# Shaping a minibinder against a helix of YcfH

A histidine, with a ring that can both form hydrogen bonds and lie flat against a neighbour, stands at one end of a helical stretch of YcfH, a putative deoxyribonuclease from Myxococcota. Beyond it, nonpolar side chains mingle with polar and charged ones, and the protein's N-terminal segment runs nearby. This surface is the target for a helical minibinder of 67 residues.

Target sequence: MGECGLDFARARTPDTRAHQVRVFRAQVELSRTTGLPMSIHCVKAQGPMLEVLRERPTPPSVMHAFSGSAQTACRLVEAGHYISFAANVCVENARKVVEAARAVPDDRLLLETDSPDQTPPGRRPAANEPAFIIDVARRLAELRGVDVAEIATLTRDNGRRVFGIDEPFALHEFDGEDPERSP

Starting binder: MSAEEQFLASFREERRNVGKDSTRANDLLIEAVDKLEELREQGNSDLARALAKEVVAFRQENPQFLQ

Co-folded model of the target and the binder:
């Protein structure tokens, strides 16, 4: 399935937040019905996101471009979910996400490019600021004390595991058809 | 034709007509998922799976679901 989730930096009123939660619940139920993993976007809404995910068992899913605490990441991993890091882990003084990047187990770690699918088009930085997947992989390797090849191997294996049922655009694109973004 | 099969036919028609109206798209999504849950509770898993495939396709056609 495509990206879903909560963005309370965009939804600033109780009514717009409640609407986001209602839509997110619907997408969780779609995931439960289909067995398809979600790519979950969460900005300033970790509490509400965890509440919705706890209401019913969900297929293991991906926390897209994770920006929460190590504690939140560990709770999501305990529920079977994967934590994906993007360019935000490369930002200087990003203590919270760096601590999360150190804390996520090897078998739940993912990485991703800073693609248009992760943010609305009108909010995307100019094209001269894309985060390259290599830069993210190198940062994760540095933070975890391993080489880049190990990060590439374990994130590829994790991606294959979470997307074991083919989604047309996600897993096969990373593994076979567009390798310039994989380590 | 059952009421559930009639819902699926109506969903296909509304899906074709939603255009770029994100509010209408989100409301249709919620309505379709409510029907999915109902079908699963009734044990009608074949129709639930068919509707779920249609809803996934609808999601891919309308990638902007956040307001």
């Amino acid at each position: 399935m495509g990206e879903c989730g909560l963005d309370f930096a965009r939804a600033r009123t109780p009514d717009t937040r409640a609407h986001q939660v209602r839509v997110f619940r619907a997408q969780v139920e779609l995931s439960r019905t289909t067995g398809l993993p979600m790519s979950i976007h969460c900005v300033k809404a970790q509490g509400p996101m965890l509440e919705v995910l706890r209401e019913r068992p969900t297929p293991p899913s991906v926390m897209h471009a994770f920006s929460g605490s190590a504690q939140t990441a560990c709770r999501l991993v305990e529920a079977g979910h994967y934590i994906s890091f993007a360019a935000n882990v490369c930002v200087e003084n990003a203590r919270k996400v760096v601590e999360a990047a150190r804390a996520v187990p090897d078998d739940r770690l993912l990485l991703e490019t800073d693609s248009p699918d992760q943010t609305p088009p009108g909010r995307r930085p100019a094209a001269n600021e894309p985060a390259f997947i290599i830069d993210v992989a190198r940062r994760l390797a540095e933070l975890r004390g391993v080489d880049v090849a190990e990060i590439a191997t374990l994130t590829r294996d994790n991606g294959r595991r979470v997307f074991g049922i083919d989604e047309p655009f996600a897993l096969h694109e990373f593994d076979g058809e567009d390798p310039e973004r994989s380590p | 034709m059952s009421a559930e099969e009639q819902f699926l036919a109506s969903f296909r028609e509304e899906r074709r007509n939603v255009g770029k109206d994100s509010t209408r798209a989100n409301d249709l999504l919620i309505e379709a998922v409510d029907k999915l849950e109902e079908l699963r509770e009734q044990g009608n898993s074949d129709l639930a799976r068919a509707l779920a495939k249609e809803v996934v396709a609808f999601r891919q056609e309308n990638p902007q679901f956040l307001q």

Every structure and every effect on binding described here comes from computation, not from experiment.

At the start, the binder's second helix lays N26, L29, I30, V33, L36, E37 and R40 along the target helix, from R22 to T33. Its third helix sets V55 and V56 against target L30, while binder R59 forms hydrogen bonds to target Q27 and the backbone of E3. Each trial alters the best design so far, called the reference, and is compared with it.

## The third helix and the tail

Trial 1 makes the substitution Q60E in the binder's third helix, where the glutamine has no lasting contact with the target. Predicted affinity is essentially unchanged, and the starting design remains the reference. The glutamate finds no partner either, which probably explains the indifference. Elsewhere, binder R59 gains a hydrogen bond to the backbone of target G2, and binder E37 loses a salt bridge with target R56.

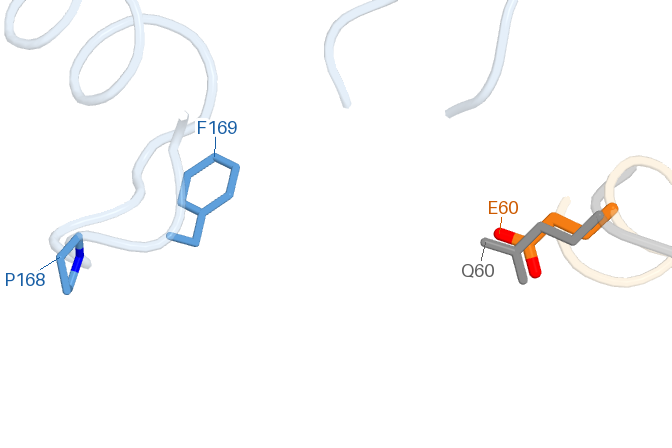
Q60E near target P168 and F169, with the old side chain in gray, the new one in orange and target residues in blue. The close-ups each come from a single predicted structure, whose polar contacts are dashed; some don't hold up in repeat predictions, and the text doesn't count them.

Trial 2 tries L66A in the binder's C-terminal tail, where the leucine only grazes target G5 and H41. The substitution is expected to reduce affinity and is dropped. The alanine rests against target E3 and its backbone hydrogen-bonds to H41. Binder N26 also gains a hydrogen bond to target H19, while binder I30 loses contact with target V23. These mixed changes offer no clear explanation.

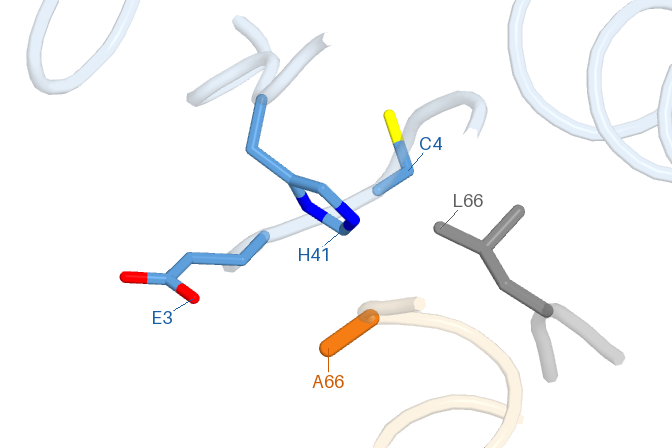
L66A with target E3, C4 and H41, the old binder laid onto the new pose.

## Where the second helix meets target H19 and V23

Trial 3 combines F7W and I30V. Binder F7, in the first helix, does not engage the target, whereas I30, in the second, lies against target R22 and V23. Predicted affinity is higher, and both substitutions enter the reference. W7 stays out of contact, V30 keeps the isoleucine's partners, and the salt bridge from binder E37 to target R56 disappears. The contacts do not account for the gain, and neither substitution can be credited alone.

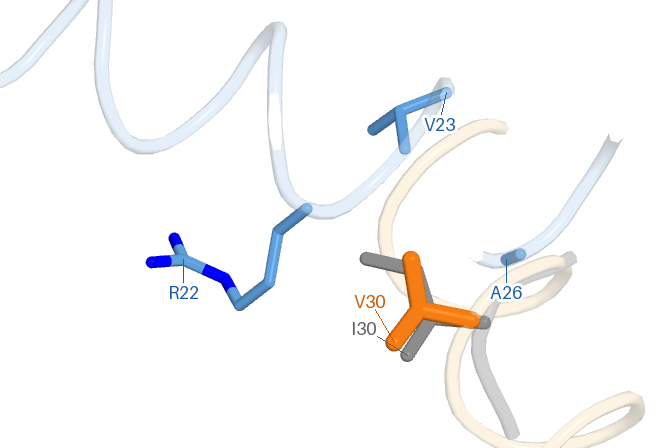
I30V beside target R22, V23 and A26.

Trial 4 pairs D27E in the second helix with R49T in the third. In the reference, binder D27 hydrogen-bonds to target H19, and binder R49 has no regular partner on the target. Together they are expected to reduce affinity, so neither is kept. Neither new residue holds a target contact, and binder L66 draws away from target C4 and G5. The lost bond to the histidine is a plausible cause, though this trial cannot separate the substitutions.

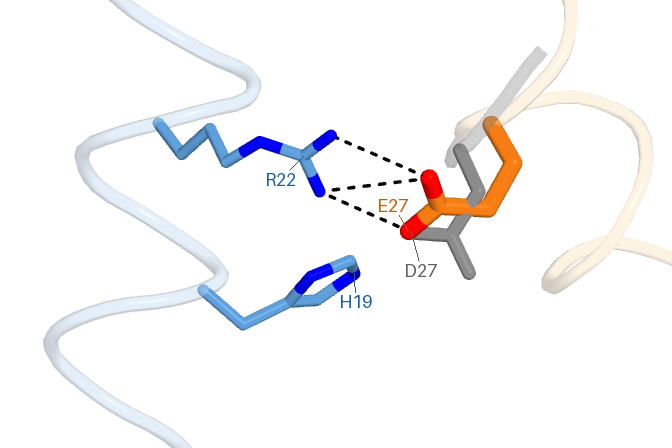
D27E beside target H19 and R22.

Trial 5 changes the same aspartate alone, with D27R reversing the charge of target H19's hydrogen-bond partner. Predicted affinity is lower, and D27 stays. The arginine settles on no target residue, while contacts from binder E37 to target E29 and from binder L66 to target C4 fall away. A short carboxylate can accept a hydrogen bond from the histidine ring, a role that the long, donating arginine probably cannot fill.

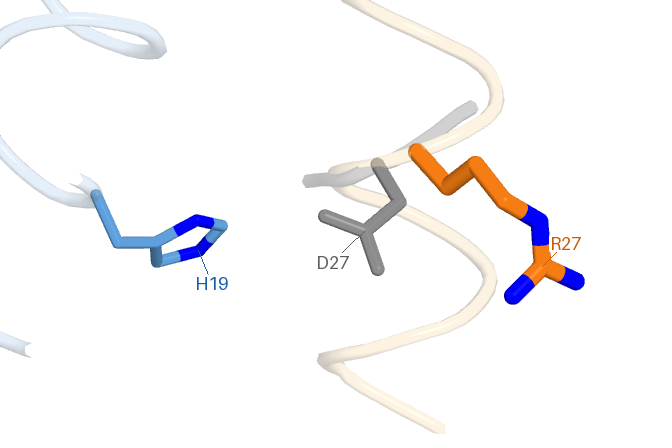
D27R beside target H19.

Trial 6 moves a turn back along the second helix with T23R, replacing a threonine that makes no consistent contact with the target. This is expected to enhance affinity, and the variant becomes the reference. Binder R23 lies against target H19 and hydrogen-bonds to it. Its length likely bridges a gap that threonine cannot, and the benefit appears to outweigh placing a positive charge near target R22.

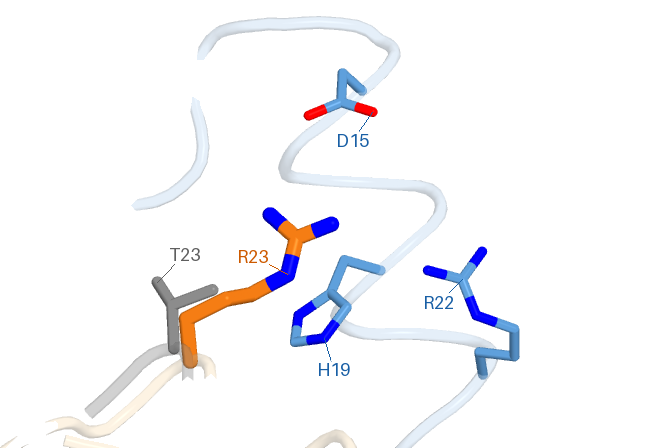
T23R with target D15, H19 and R22.

## Around target L30 and the N-terminal segment

Trial 7 introduces R59F in the third helix. In the reference, this arginine hydrogen-bonds to the backbone of target M1 and E3 and leans on target M1 and L30. Predicted affinity is far lower, so R59 is retained. The phenylalanine fails to engage the target, and the binder shifts, bringing its L29 against target A26. A phenyl ring has no donors to offer backbone carbonyls, so the substitution probably removes an anchor that positions the binder.

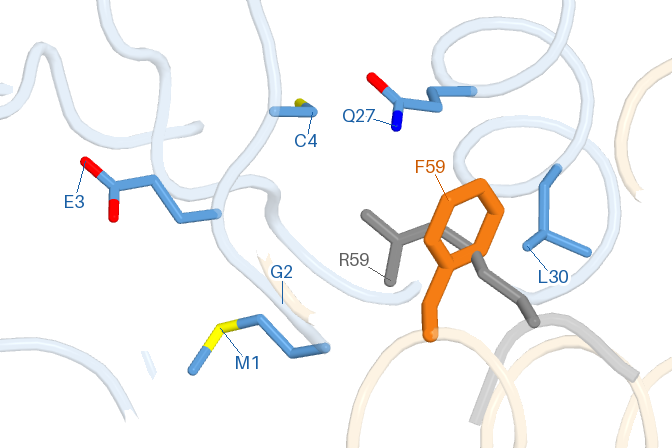
R59F with target M1, G2, E3, C4, Q27 and L30.

Trial 8 tests A52Y on the same binder helix, where the alanine touches target F174. The substitution is expected to reduce affinity sharply and is discarded. The binder can no longer be placed reliably on the target, so there are no new contacts to interpret. One possibility is that a space suited to a methyl group cannot hold a tyrosine ring.

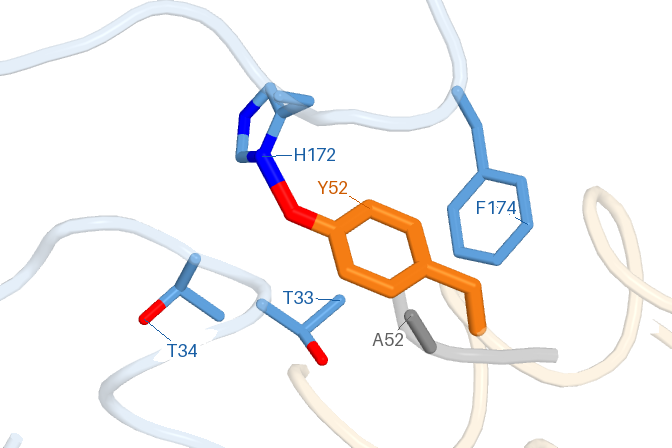
A52Y with target T33, T34, H172 and F174.

## The edges at target H19 and F174

Trial 9 applies R23S to the binder arginine that rests on target H19 and hydrogen-bonds to it. Predicted affinity is lower, and the reference stands. Serine, like the original threonine, forms no lasting target contact. Removing the positive charge near target R22 does not compensate, which suggests that reaching the histidine matters more.

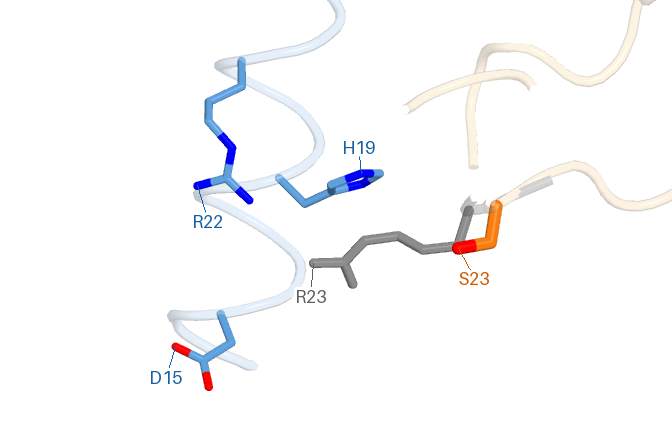
R23S with target D15, H19 and R22.

Trial 10 makes A48K in the third helix, where the alanine just brushes target F174. The change is expected to reduce affinity and is left behind. The lysine makes fuller contact with F174, so the contacts do not explain the loss. More touching surface does not guarantee a better prediction.

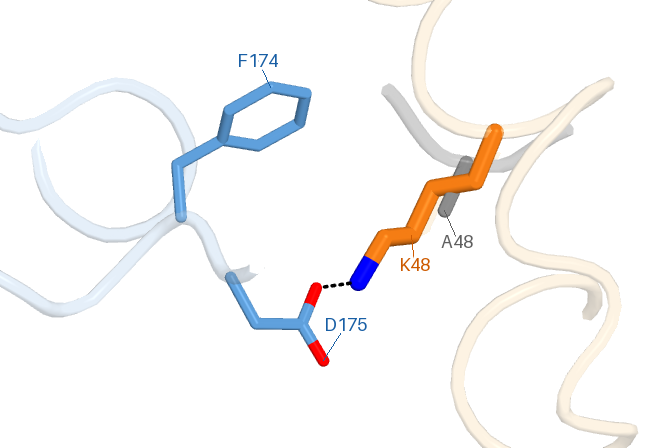
A48K beside target F174 and D175.

Trial 11 alters the next binder residue with R49F. In the current reference, this arginine lies against target F174. Predicted affinity is about the same, and R49 remains. The phenylalanine gives up that contact and only skims target T33 and T34, while binder E37 regains its salt bridge with target R56. Either these changes offset each other or neither matters much.

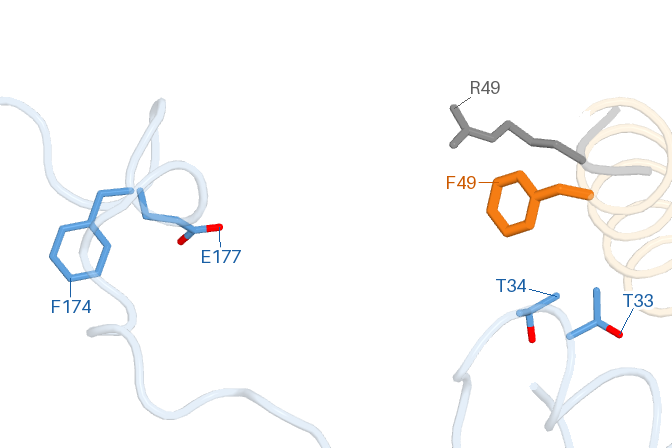
R49F with target T33, T34, F174 and E177.

## The tail beside the target strand

Trial 12 returns to the binder's tail with L66S. In this reference, the leucine covers E3, C4 and G5 of a target strand. Predicted affinity is much lower, and the leucine is kept. Serine makes only glancing contact with E3 and C4. Farther off, binder R40 loses its salt bridge with target E29 and settles against T33, and binder R59 comes to rest on target Q27. With alanine also unfavorable here, the position probably needs a sizeable nonpolar side chain.

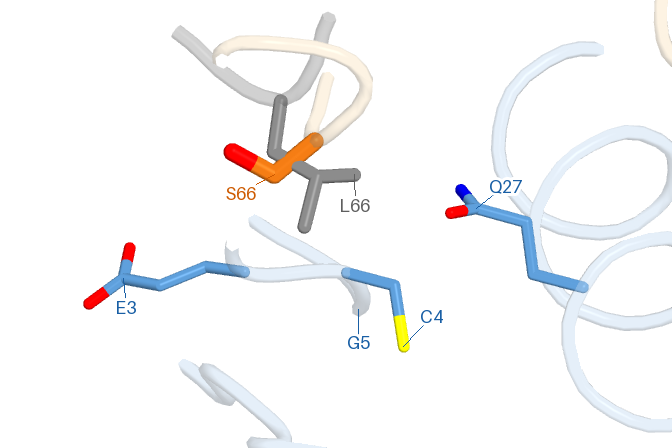
L66S with target E3, C4, G5 and Q27.

## Along the paired helices

Trial 13 shortens a side chain of the second helix with L36V, where the leucine meets target T33. Predicted affinity holds roughly steady, and the reference is unchanged. Valine still reaches T33, which suggests that either aliphatic residue can do the job. Binder R23 also moves away from the charge of target R22, with no evident net benefit.

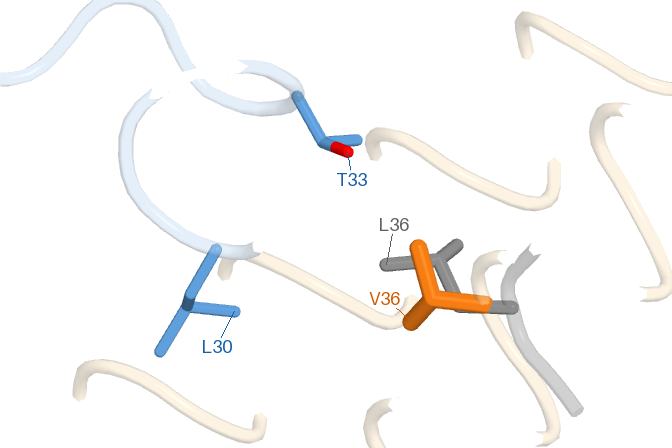
L36V beside target L30 and T33.

Trial 14 introduces V30K, replacing the binder valine that nestles against target R22 and V23. The substitution is expected to reduce affinity greatly, and V30 stays. No dependable arrangement of the complex emerges. Isoleucine and valine both fit here, so the likely problem is a long, positive side chain pressed toward the target's nonpolar V23 and positive R22.

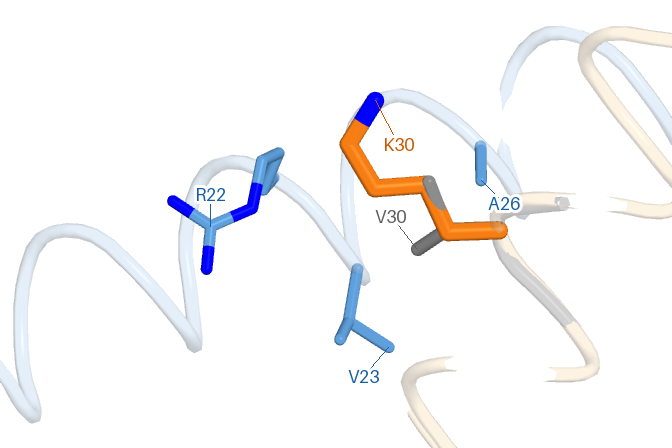
V30K with target R22, V23 and A26, the variant laid onto the earlier design's pose.

Trial 15 tries R23Q, putting a neutral amide in place of the binder arginine that bonds to target H19 and lies along it. Predicted affinity is lower, so the arginine remains. Glutamine can form hydrogen bonds, but here it scarcely reaches the histidine. Taken with threonine and serine, it points to length as a likely part of arginine's advantage.

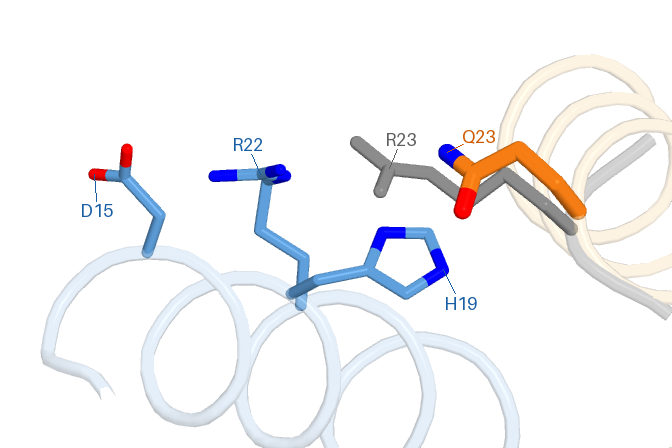
R23Q with target D15, H19 and R22.

Trial 16 makes E37M in the second helix, where the binder's glutamate sits against another glutamate, target E29. Predicted affinity is higher, and M37 joins the reference. Methionine keeps the contact with E29, while binder R40 loses its salt bridge to that residue and gains close contact with target T33. The probable benefit is relief of repulsion, since methionine fills a similar space without a negative charge.

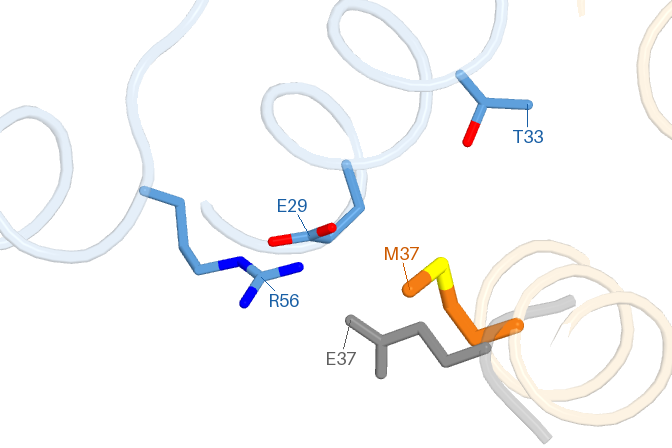
E37M with target E29, T33 and R56.

Trial 17 tests D27E by itself, adding a methylene group to the binder aspartate that hydrogen-bonds to target H19. It is expected to reduce affinity and is not adopted. The glutamate only brushes H19. Binder R23 also loses its hydrogen bond to the histidine and moves away from target R22, and binder R59 loses contact with target L30. Because the charge is unchanged, aspartate's shorter geometry is probably what suits this position.

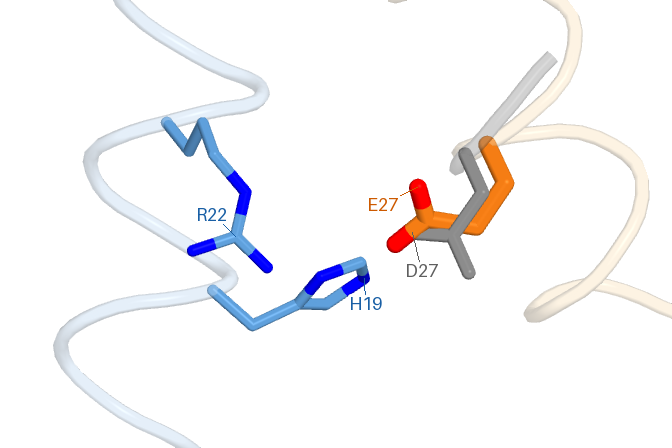
D27E with target H19 and R22.

## What this surface asks of a binder

The best design overall comes from trial 16 and carries F7W, T23R, I30V and E37M. Its predicted affinity is far higher than that of the starting binder, and its interface is modelled with confidence.

Final binder: MSAEEQWLASFREERRNVGKDSRRANDLLVEAVDKLMELREQGNSDLARALAKEVVAFRQENPQFLQ

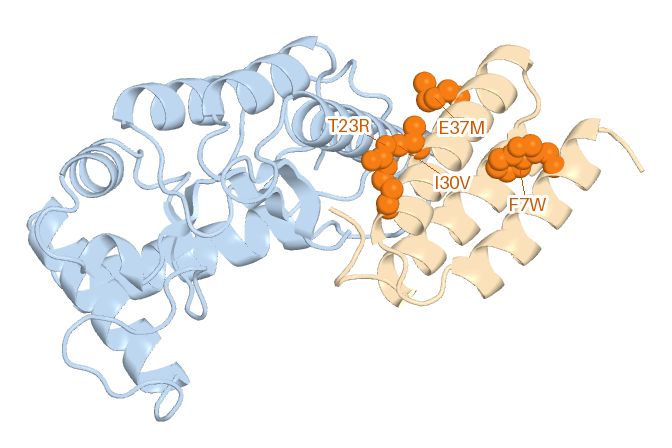
The whole final complex, with the target in pale blue, the binder in pale orange and the side chains that differ from the start as orange spheres.

At target H19, the predictions favor partners of the right length: a long arginine at binder position 23 and a short aspartate at 27, both hydrogen-bonded to the histidine. They strongly favor keeping binder R59, which in the final model bonds to target Q27 and the backbone of G2 and E3.

Along the target helix, the favored side chains are mostly nonpolar. Binder position 30 takes a branched aliphatic residue against target V23, position 36 accepts leucine or valine against target T33, and position 37 does better with neutral methionine beside target E29. Binder N26, L29, V33, R40, V55, V56 and Q67 also line the modelled interface, though no trial tests them. Leucine is preferred at binder position 66, even though its contacts vary between models.

The predictions argue against shorter polar residues at binder position 23, longer residues at 27, a negative charge at 37, lysine at 48 and small side chains at 66. The largest predicted losses come from lysine at 30, tyrosine at 52, phenylalanine at 59 and serine at 66, making these the first substitutions to avoid.